A protein surface that sets aromatic rings beside charged groups asks two things of a binder: nonpolar cover for the rings, and polar partners for any charges that lose their water. Such a site, largely helical, was the task for a nanobody directed at a LysM domain-containing protein from Selenomonadaceae. Every structure and every effect on binding described here was computed, not measured.

Target sequence: MVGIAAISIGLTSRPAADTHLVEITYTVQPGDTWWSIVEHFRDMDADDRYIFDYKHEMEQLNGGIDTGNLTPGQTLRIQYRAKN

Starting nanobody: EVQLVESGGGLVEAGGSLRLSCVASGLTFSDYFLAWFRQVPGQEREFVSHISPSGRHTYYADSVKGRFTISRDNAKNAMYLQMNELKPDDTAVYYCAALDPDLDSSRPEEGYLFWGQGTQVTVSS

Co-folded model of the target and the binder:
Amino acid sequence: MVGIAAISIGLTSRPAADTHLVEITYTVQPGDTWWSIVEHFRDMDADDRYIFDYKHEMEQLNGGIDTGNLTPGQTLRIQYRAKN
Amino acid sequence: EVQLVESGGGLVEAGGSLRLSCVASGLTFSDYFLAWFRQVPGQEREFVSHISPSGRHTYYADSVKGRFTISRDNAKNAMYLQMNELKPDDTAVYYCAALDPDLDSSRPEEGYLFWGQGTQVTVSS
Repeated sequence: MVGIAAISIGLTSRPAADTHLVEITYTVQPGDTWWSIVEHFRDMDADDRYIFDYKHEMEQLNGGIDTGNLTPGQTLRIQYRAKN
Repeated sequence: EVQLVESGGGLVEAGGSLRLSCVASGLTFSDYFLAWFRQVPGQEREFVSHISPSGRHTYYADSVKGRFTISRDNAKNAMYLQMNELKPDDTAVYYCAALDPDLDSSRPEEGYLFWGQGTQVTVSS
């Protein structure tokens, strides 16, 4: 309810929303590890989240995935916040 | 056989500096999140700092922030801890550790699989 009026959050807060959420489908490449993927997208993420929190969020986003056994060609959902 | 070997510890006066090194064999550091921990006898092991596999993400305990700098050289299979402005409270055995790359948790402090034997740092007042 307030979420729509929170476009009106601009009424009470500054643009904590100088960013927008991006979601992509990432295709695992040969040589990728979960850490290499996490670090890459954390570097793009406009939020300054602790990398283990970010890693955990990406693991939750890809629930049921065995991140220790990534296969080239496998697809993963990846989210990060980009600057407007 | 995995071995992590710390070096560079010693006795130093308060305000001084030391640089610790950790070199691995049987394990390729570039695949691992790495950390320094320290322990005073009779106390729990304390997180000091950790560094991501690429070296681009570093984190420090509040007690050392601004004084210690973690780094790594993946080509040499090595990690370092530059310790400046040392205080007597920094006296401890310092351990190099490598994190389980398959850890599925936001609490990394409990997921370190490989540990060195430790190197003693003693800071005199």

Residues were numbered sequentially along each chain, without an antibody numbering scheme. In the starting model, the binder's CDR1 placed Phe33 against target Trp35, Ile51 and Phe52. CDR2 supplied hydrogen bonds and a salt bridge to target Glu39, Asp43 and Tyr50, while CDR3 lay along target Phe52, Lys55 and His56. Each candidate was built from the incumbent, the best design so far, and compared with it. All substitutions were in the binder.

The first candidate, p.Phe33Tyr, added a hydroxyl to the CDR1 ring that rested against target Trp35, Ile51 and Phe52. Predicted affinity decreased sharply, and no reliable complex emerged. A hydroxyl among nonpolar groups may have lacked both room and a hydrogen-bonding partner.

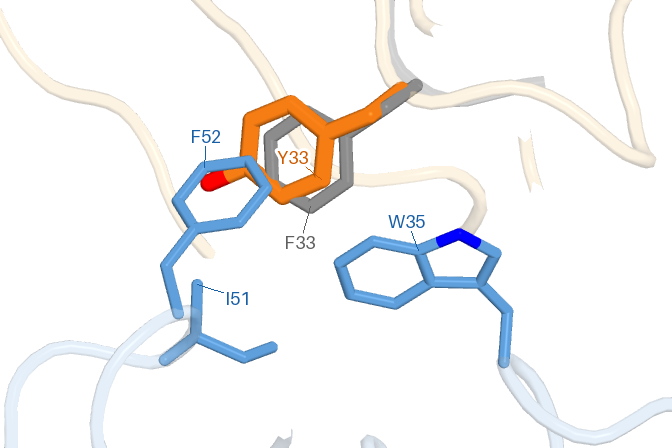
p.Phe33Tyr beside target Trp35, Ile51 and Phe52, with the old side chain in gray, the new one in orange and target residues in blue. Dashes in these pictures mark polar contacts in a single prediction; the text goes by what most predictions agree on, which may be fewer bonds.

In CDR3, p.Pro101Lys + p.Ser105Asp put charges at positions that had only grazed target Trp35 and Lys55, respectively. The modelled interaction got weaker. The binder's placement became uncertain, leaving no contacts to show which substitution was responsible.

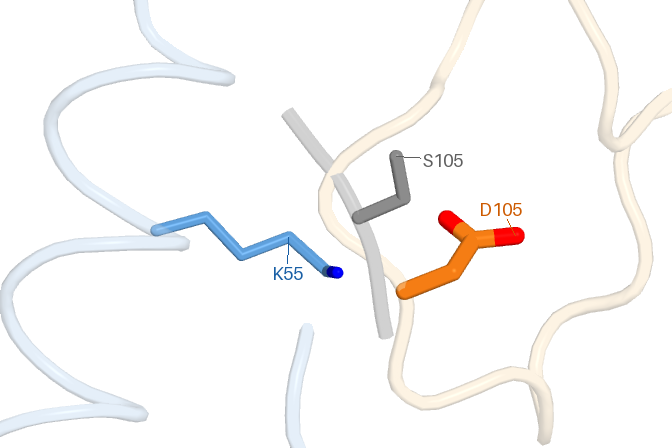
p.Ser105Asp near target Lys55, with the variant laid onto the earlier pose.

The same pair returned in p.Pro101Lys + p.Ser105Asp + p.Ser106Gly, which also removed a side chain lying against target His56. Predicted affinity again decreased, with no dependable pose. Whatever flexibility glycine added, it did not rescue the combination.

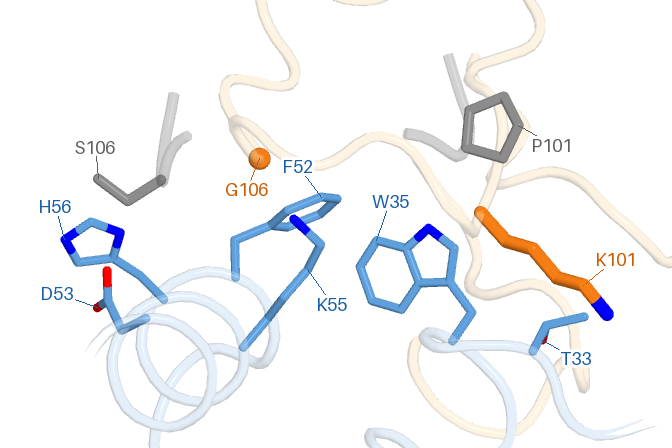
p.Ser106Gly and p.Pro101Lys laid onto the earlier pose, with target Trp35, Phe52, Lys55 and His56 among the residues drawn.

With p.Phe33Thr + p.Arg56Gln, the candidate exchanged both the ring beside target Trp35, Ile51 and Phe52 and the CDR2 arginine paired with target Asp43. A large decrease in predicted affinity followed, and the pose was unresolved. Threonine offers little nonpolar surface and glutamine cannot form a salt bridge, so either could have contributed.

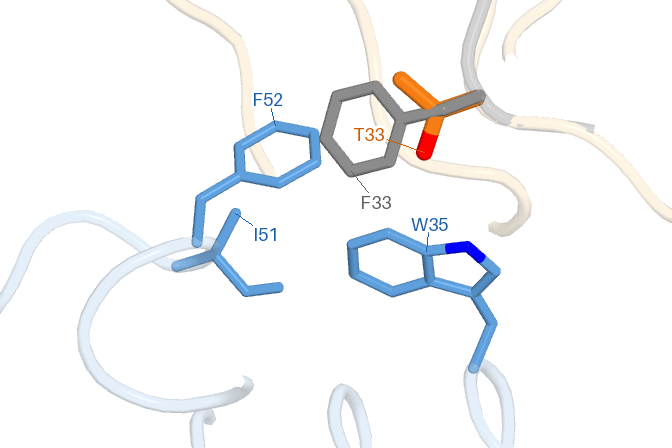
p.Phe33Thr laid onto the earlier pose beside target Trp35, Ile51 and Phe52.

Next came p.Leu34Met + p.Ser105Asp + p.Ser106Gly. Leu34 in CDR1 had no persistent target contact, Ser105 brushed target Lys55, and Ser106 lay against target His56. Predicted affinity was essentially unchanged, and the starting design remained the incumbent. Met34 stayed off the target, Asp105 skimmed target His56 and Glu59, and Gly106 made no lasting contact, suggesting that the serine's contact with His56 was dispensable.

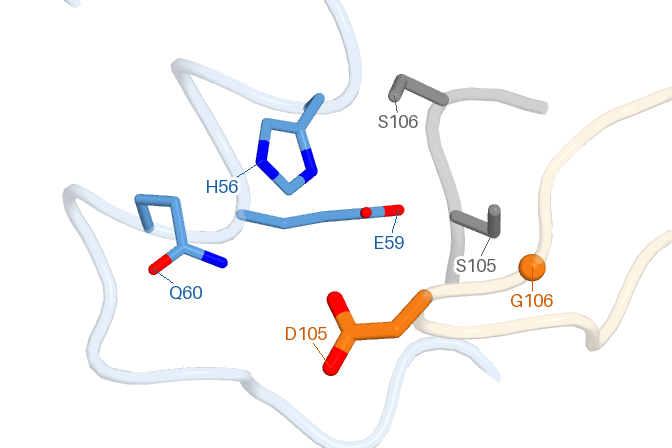
p.Ser106Gly and p.Ser105Asp near target His56, Glu59 and Gln60, with the old binder laid onto the new pose.

The candidate p.His50Arg + p.Asp102Glu + p.Ser106Gly altered CDR2's His50, which hydrogen-bonded to target Tyr50 and nestled against it and Phe52. In CDR3, Asp102 had grazed target Gly68 and Ser106 had met target His56. The modelled interaction got much weaker, without a trustworthy pose. A long, charged arginine may have fitted poorly among the aromatic rings, although its effect was not isolated.

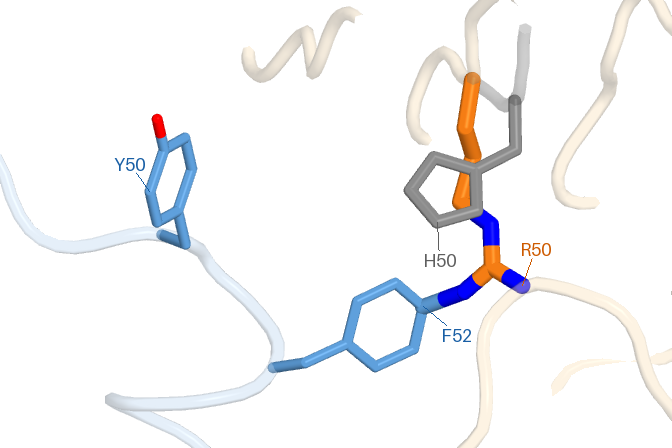
p.His50Arg beside target Tyr50 and Phe52.

In p.Phe33Leu + p.Ser106Gly, a smaller hydrocarbon replaced the ring against target Trp35, Ile51 and Phe52, and the serine against target His56 became glycine. Predicted affinity increased, making this the incumbent. Leu33 kept contact with Trp35 and Phe52, and Gly106 lightly met Phe52, while target Ile51 lost its contacts with binder residues 33 and Tyr59. Leucine may have fitted the aromatic patch more comfortably, or glycine may have relaxed CDR3; the contacts alone did not explain the gain.

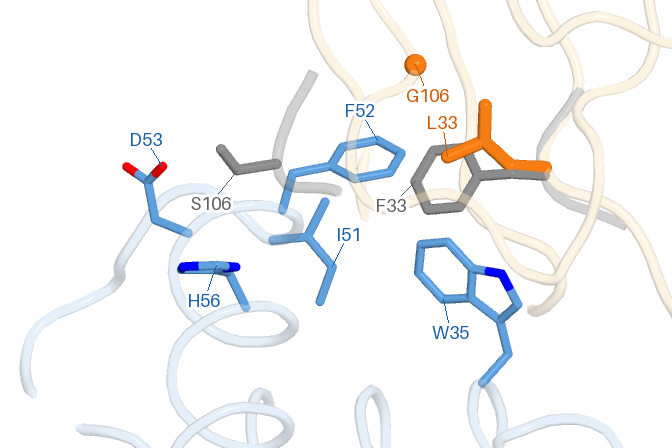
p.Phe33Leu and p.Ser106Gly with target Trp35, Ile51, Phe52, Asp53 and His56.

On that background, p.His50Phe + p.Ser54Asn changed the CDR2 residues that hydrogen-bonded to target Tyr50 and Glu39, respectively. Predicted affinity fell steeply. Asn54 preserved the bonds to Glu39, but Phe50 retained only the contact with target Phe52. Binder Asp104 gained a salt bridge to target Lys55 as binder Leu103 lost its backbone bond to that lysine. The missing histidine hydrogen bond was a plausible cause, though the loop also rearranged its contacts.

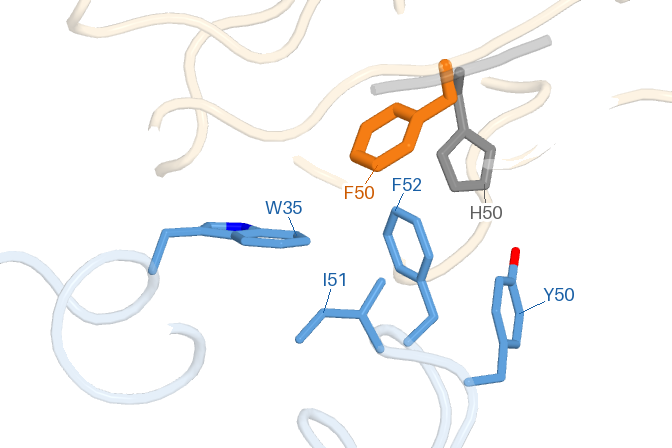
p.His50Phe among target Trp35, Tyr50, Ile51 and Phe52.

Larger nonpolar surfaces arrived with p.Ser54Tyr + p.Arg56Tyr + p.Pro101Leu, replacing the partners of target Glu39 and Asp43 and a proline at the edge of target Trp35. The modelled interaction became far weaker, and the binder found no well-defined position. Bulky rings probably served the two carboxylates less well than a compact hydroxyl and a positive charge, but the leucine could also have mattered.

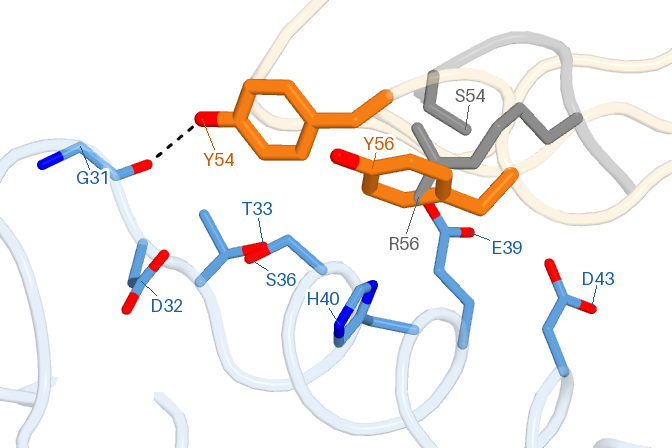
p.Ser54Tyr and p.Arg56Tyr, with target Glu39, His40 and Asp43 among the residues drawn.

The single substitution p.Pro101Val addressed the CDR3 proline that just reached target Trp35. Predicted affinity decreased greatly. Yet Val101 lay against Trp35 and formed a backbone hydrogen bond to it, and binder Asp102 gained contact with target Gly68. These additions did not explain the loss; removing proline's backbone constraint may have been costly in this version of the loop.

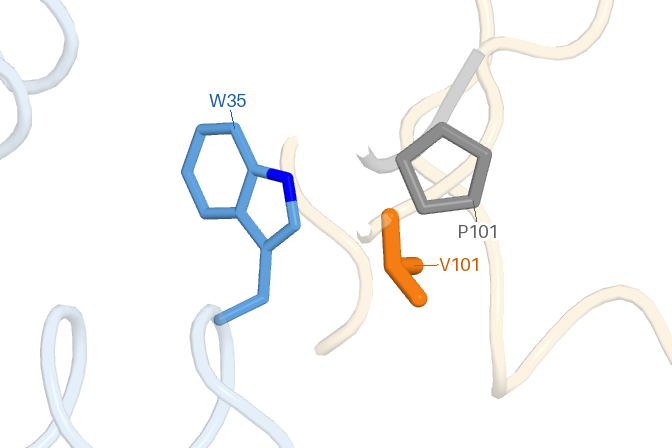
p.Pro101Val beside target Trp35.

The candidate p.Leu33Phe + p.Pro53Trp + p.Gly106Ser reversed the incumbent's substitutions, at positions touching target Trp35 and Phe52, and enlarged a CDR2 proline that sat against Trp35. The result was a much weaker modelled interaction with no credible pose. Because the reversals restored the starting sequence, whose pose was defined, Trp53 was the likely source of that disruption, perhaps by crowding the target's tryptophan.

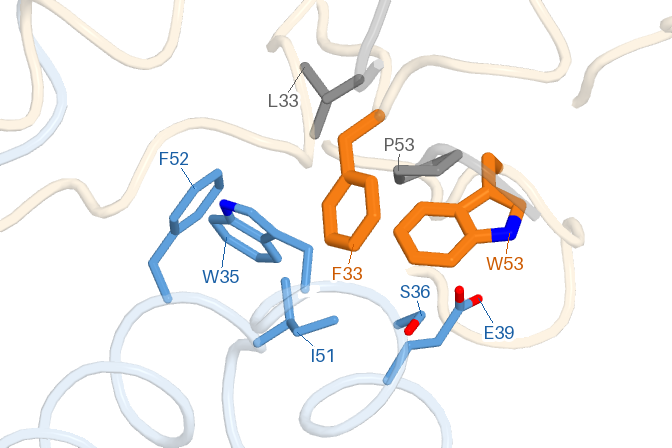
p.Leu33Phe and p.Pro53Trp with target Trp35, Ser36, Glu39, Ile51 and Phe52.

Tested alone, p.Pro101Lys replaced the proline skirting target Trp35 with a long, charged side chain. Predicted affinity dropped markedly. Lys101 contacted target Thr33 and Trp35, with a backbone bond to the latter, and binder Asp104 paired with target Lys55. However, binder His50 lost its packing with target Tyr50, Leu99 left target Phe52, and Leu103 lost its bond to Lys55. The new contacts seemed to come at the expense of established ones.

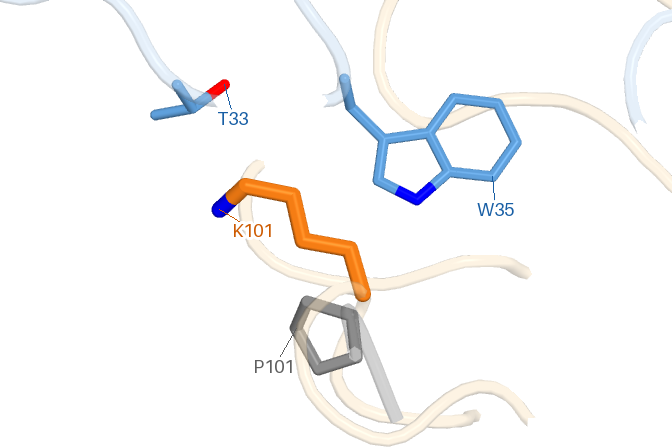
p.Pro101Lys beside target Thr33 and Trp35.

In p.Leu34Met + p.Leu99Met + p.Ser105Asp, Leu34 had been clear of the target, while in CDR3 Leu99 rested on target Phe52 and Ser105 now brushed that ring. The modelled interaction got stronger, and this candidate became the incumbent. Met34 remained out of contact, Met99 kept Phe52, and Asp105 hydrogen-bonded to target Tyr50, although binder His57 lost contact with target Arg42. A carboxylate suits a tyrosine hydroxyl and flexible methionine can mould to a ring, but neither could be credited separately.

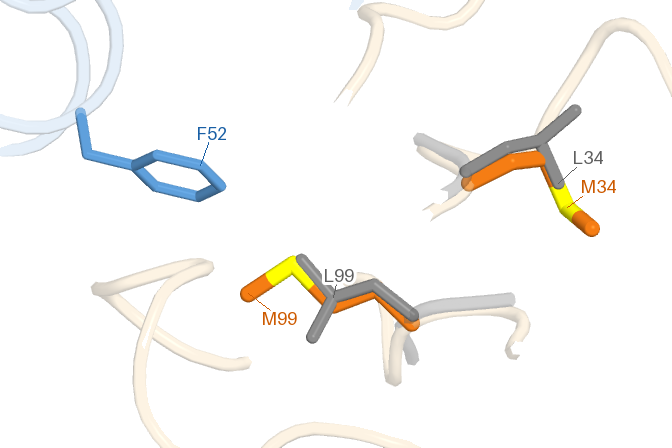
p.Leu99Met and p.Leu34Met, shown with target Phe52.

CDR3 changed again in p.Asp102Ala + p.Gly106Arg + p.Arg107Ser. Asp102 had no lasting contact, Gly106 skimmed target Tyr50 and Phe52, and Arg107 lay against Tyr50. Predicted affinity decreased. Ala102 and Arg106 made only glancing contacts, Ser107 made no persistent one, and binder Asp105 traded its bond to Tyr50 for bonds to target His56 and Glu59. The loop's release of Tyr50 probably outweighed those gains.

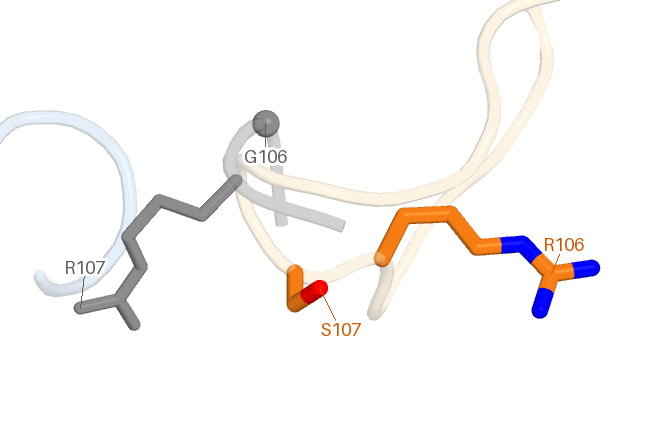
p.Gly106Arg and p.Arg107Ser, with the old binder laid onto the new pose and no target residue close enough to draw.

Back in CDR2, p.Pro53Ala + p.Ser54Arg replaced the proline against target Trp35 and the serine bonded to target Glu39. Predicted affinity decreased severely, and the complex could not be placed with confidence. Although arginine complements glutamate in charge, it may have been too long here, and alanine gave up proline's rigidity and some of its nonpolar surface.

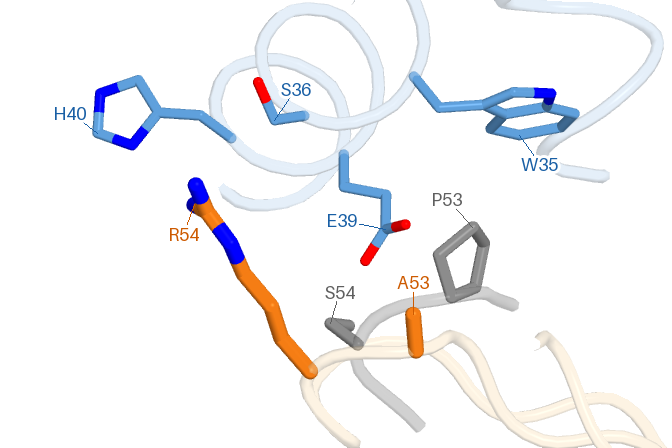
p.Pro53Ala and p.Ser54Arg with target Trp35, Ser36, Glu39 and His40.

The substitution p.Pro101Lys was then applied to the current incumbent, in which the proline lightly touched target Lys55. Predicted affinity increased, and the candidate took over as incumbent. Lys101 had no persistent target contact, so the interface offered no direct explanation. Its charge may have suited the now more acidic CDR3, though Asp105 had also accompanied it in weaker candidates from the starting design. The effect evidently depended on the wider sequence background.

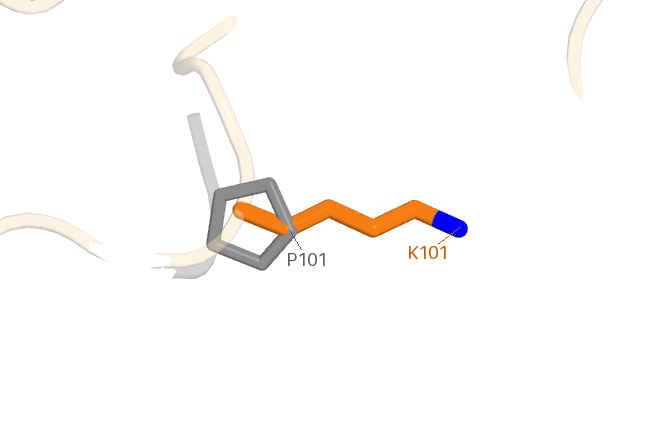
p.Pro101Lys, with no target residue close enough to draw.

The candidate p.Met99Leu + p.Leu103Ile made conservative changes to the CDR3 residues that lay against target Phe52 and bonded through the backbone to target Lys55. The modelled interaction weakened substantially. Leu99 still met Phe52, but Ile103 only grazed Lys55, and binder Asp105, Gly106 and Arg107 all lost their contacts with target Tyr50. Isoleucine's branching near the backbone may have reshaped the loop, although the loss of methionine could have contributed.

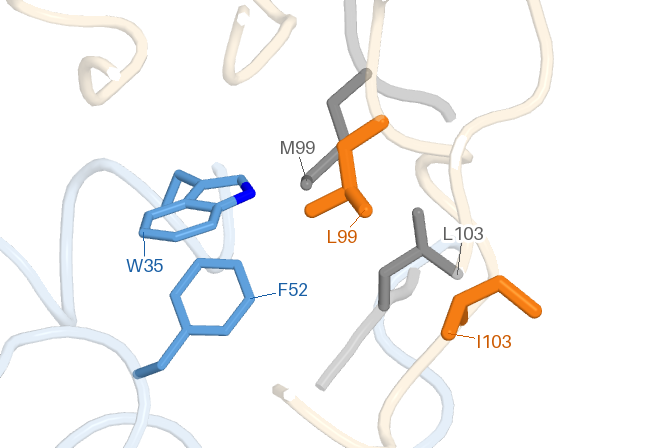
p.Met99Leu and p.Leu103Ile, shown with target Trp35 and Phe52.

The best design overall carried p.Phe33Leu + p.Leu34Met + p.Leu99Met + p.Pro101Lys + p.Ser105Asp + p.Ser106Gly. Its predicted affinity was far higher than that of the start, and its interface was modelled with confidence.

Final nanobody: EVQLVESGGGLVEAGGSLRLSCVASGLTFSDYLMAWFRQVPGQEREFVSHISPSGRHTYYADSVKGRFTISRDNAKNAMYLQMNELKPDDTAVYYCAAMDKDLDDGRPEEGYLFWGQGTQVTVSS

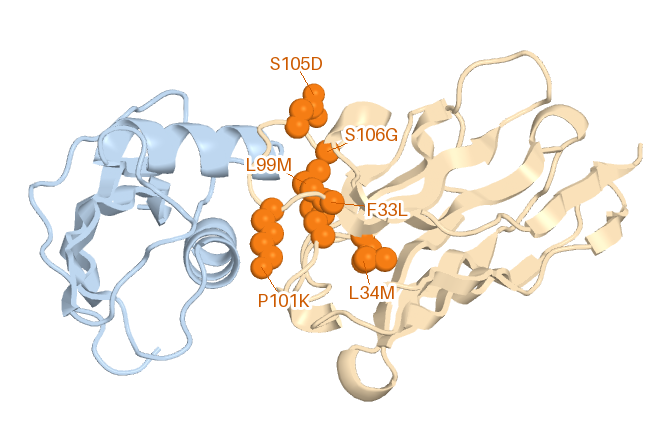
The final complex, with the target in pale blue, the binder in pale orange and side chains that differ from the start as orange spheres.

For this target, the predictions favored modest nonpolar side chains against Trp35 and Phe52, supplied by binder Leu33, Pro53 and Met99. They favored compact hydrogen-bond donors for target Glu39, from binder Ser52, Ser54 and His57, and a positive partner for target Asp43 in binder Arg56. Target Tyr50 was best served by both packing and hydrogen bonds, from binder His50, Tyr59 and the Asp105-Gly106-Arg107 segment, while binder Leu103 held target Lys55 through its backbone.

The predictions disfavored polar residues at binder position 33 and candidates that replaced His50, put bulk at 53 or 54, or pulled CDR3 away from target Tyr50, though most of that evidence came from combined substitutions. Extra contacts at binder position 101 did not help, and lysine was favored there only in the later background, where it made no lasting contact with the target.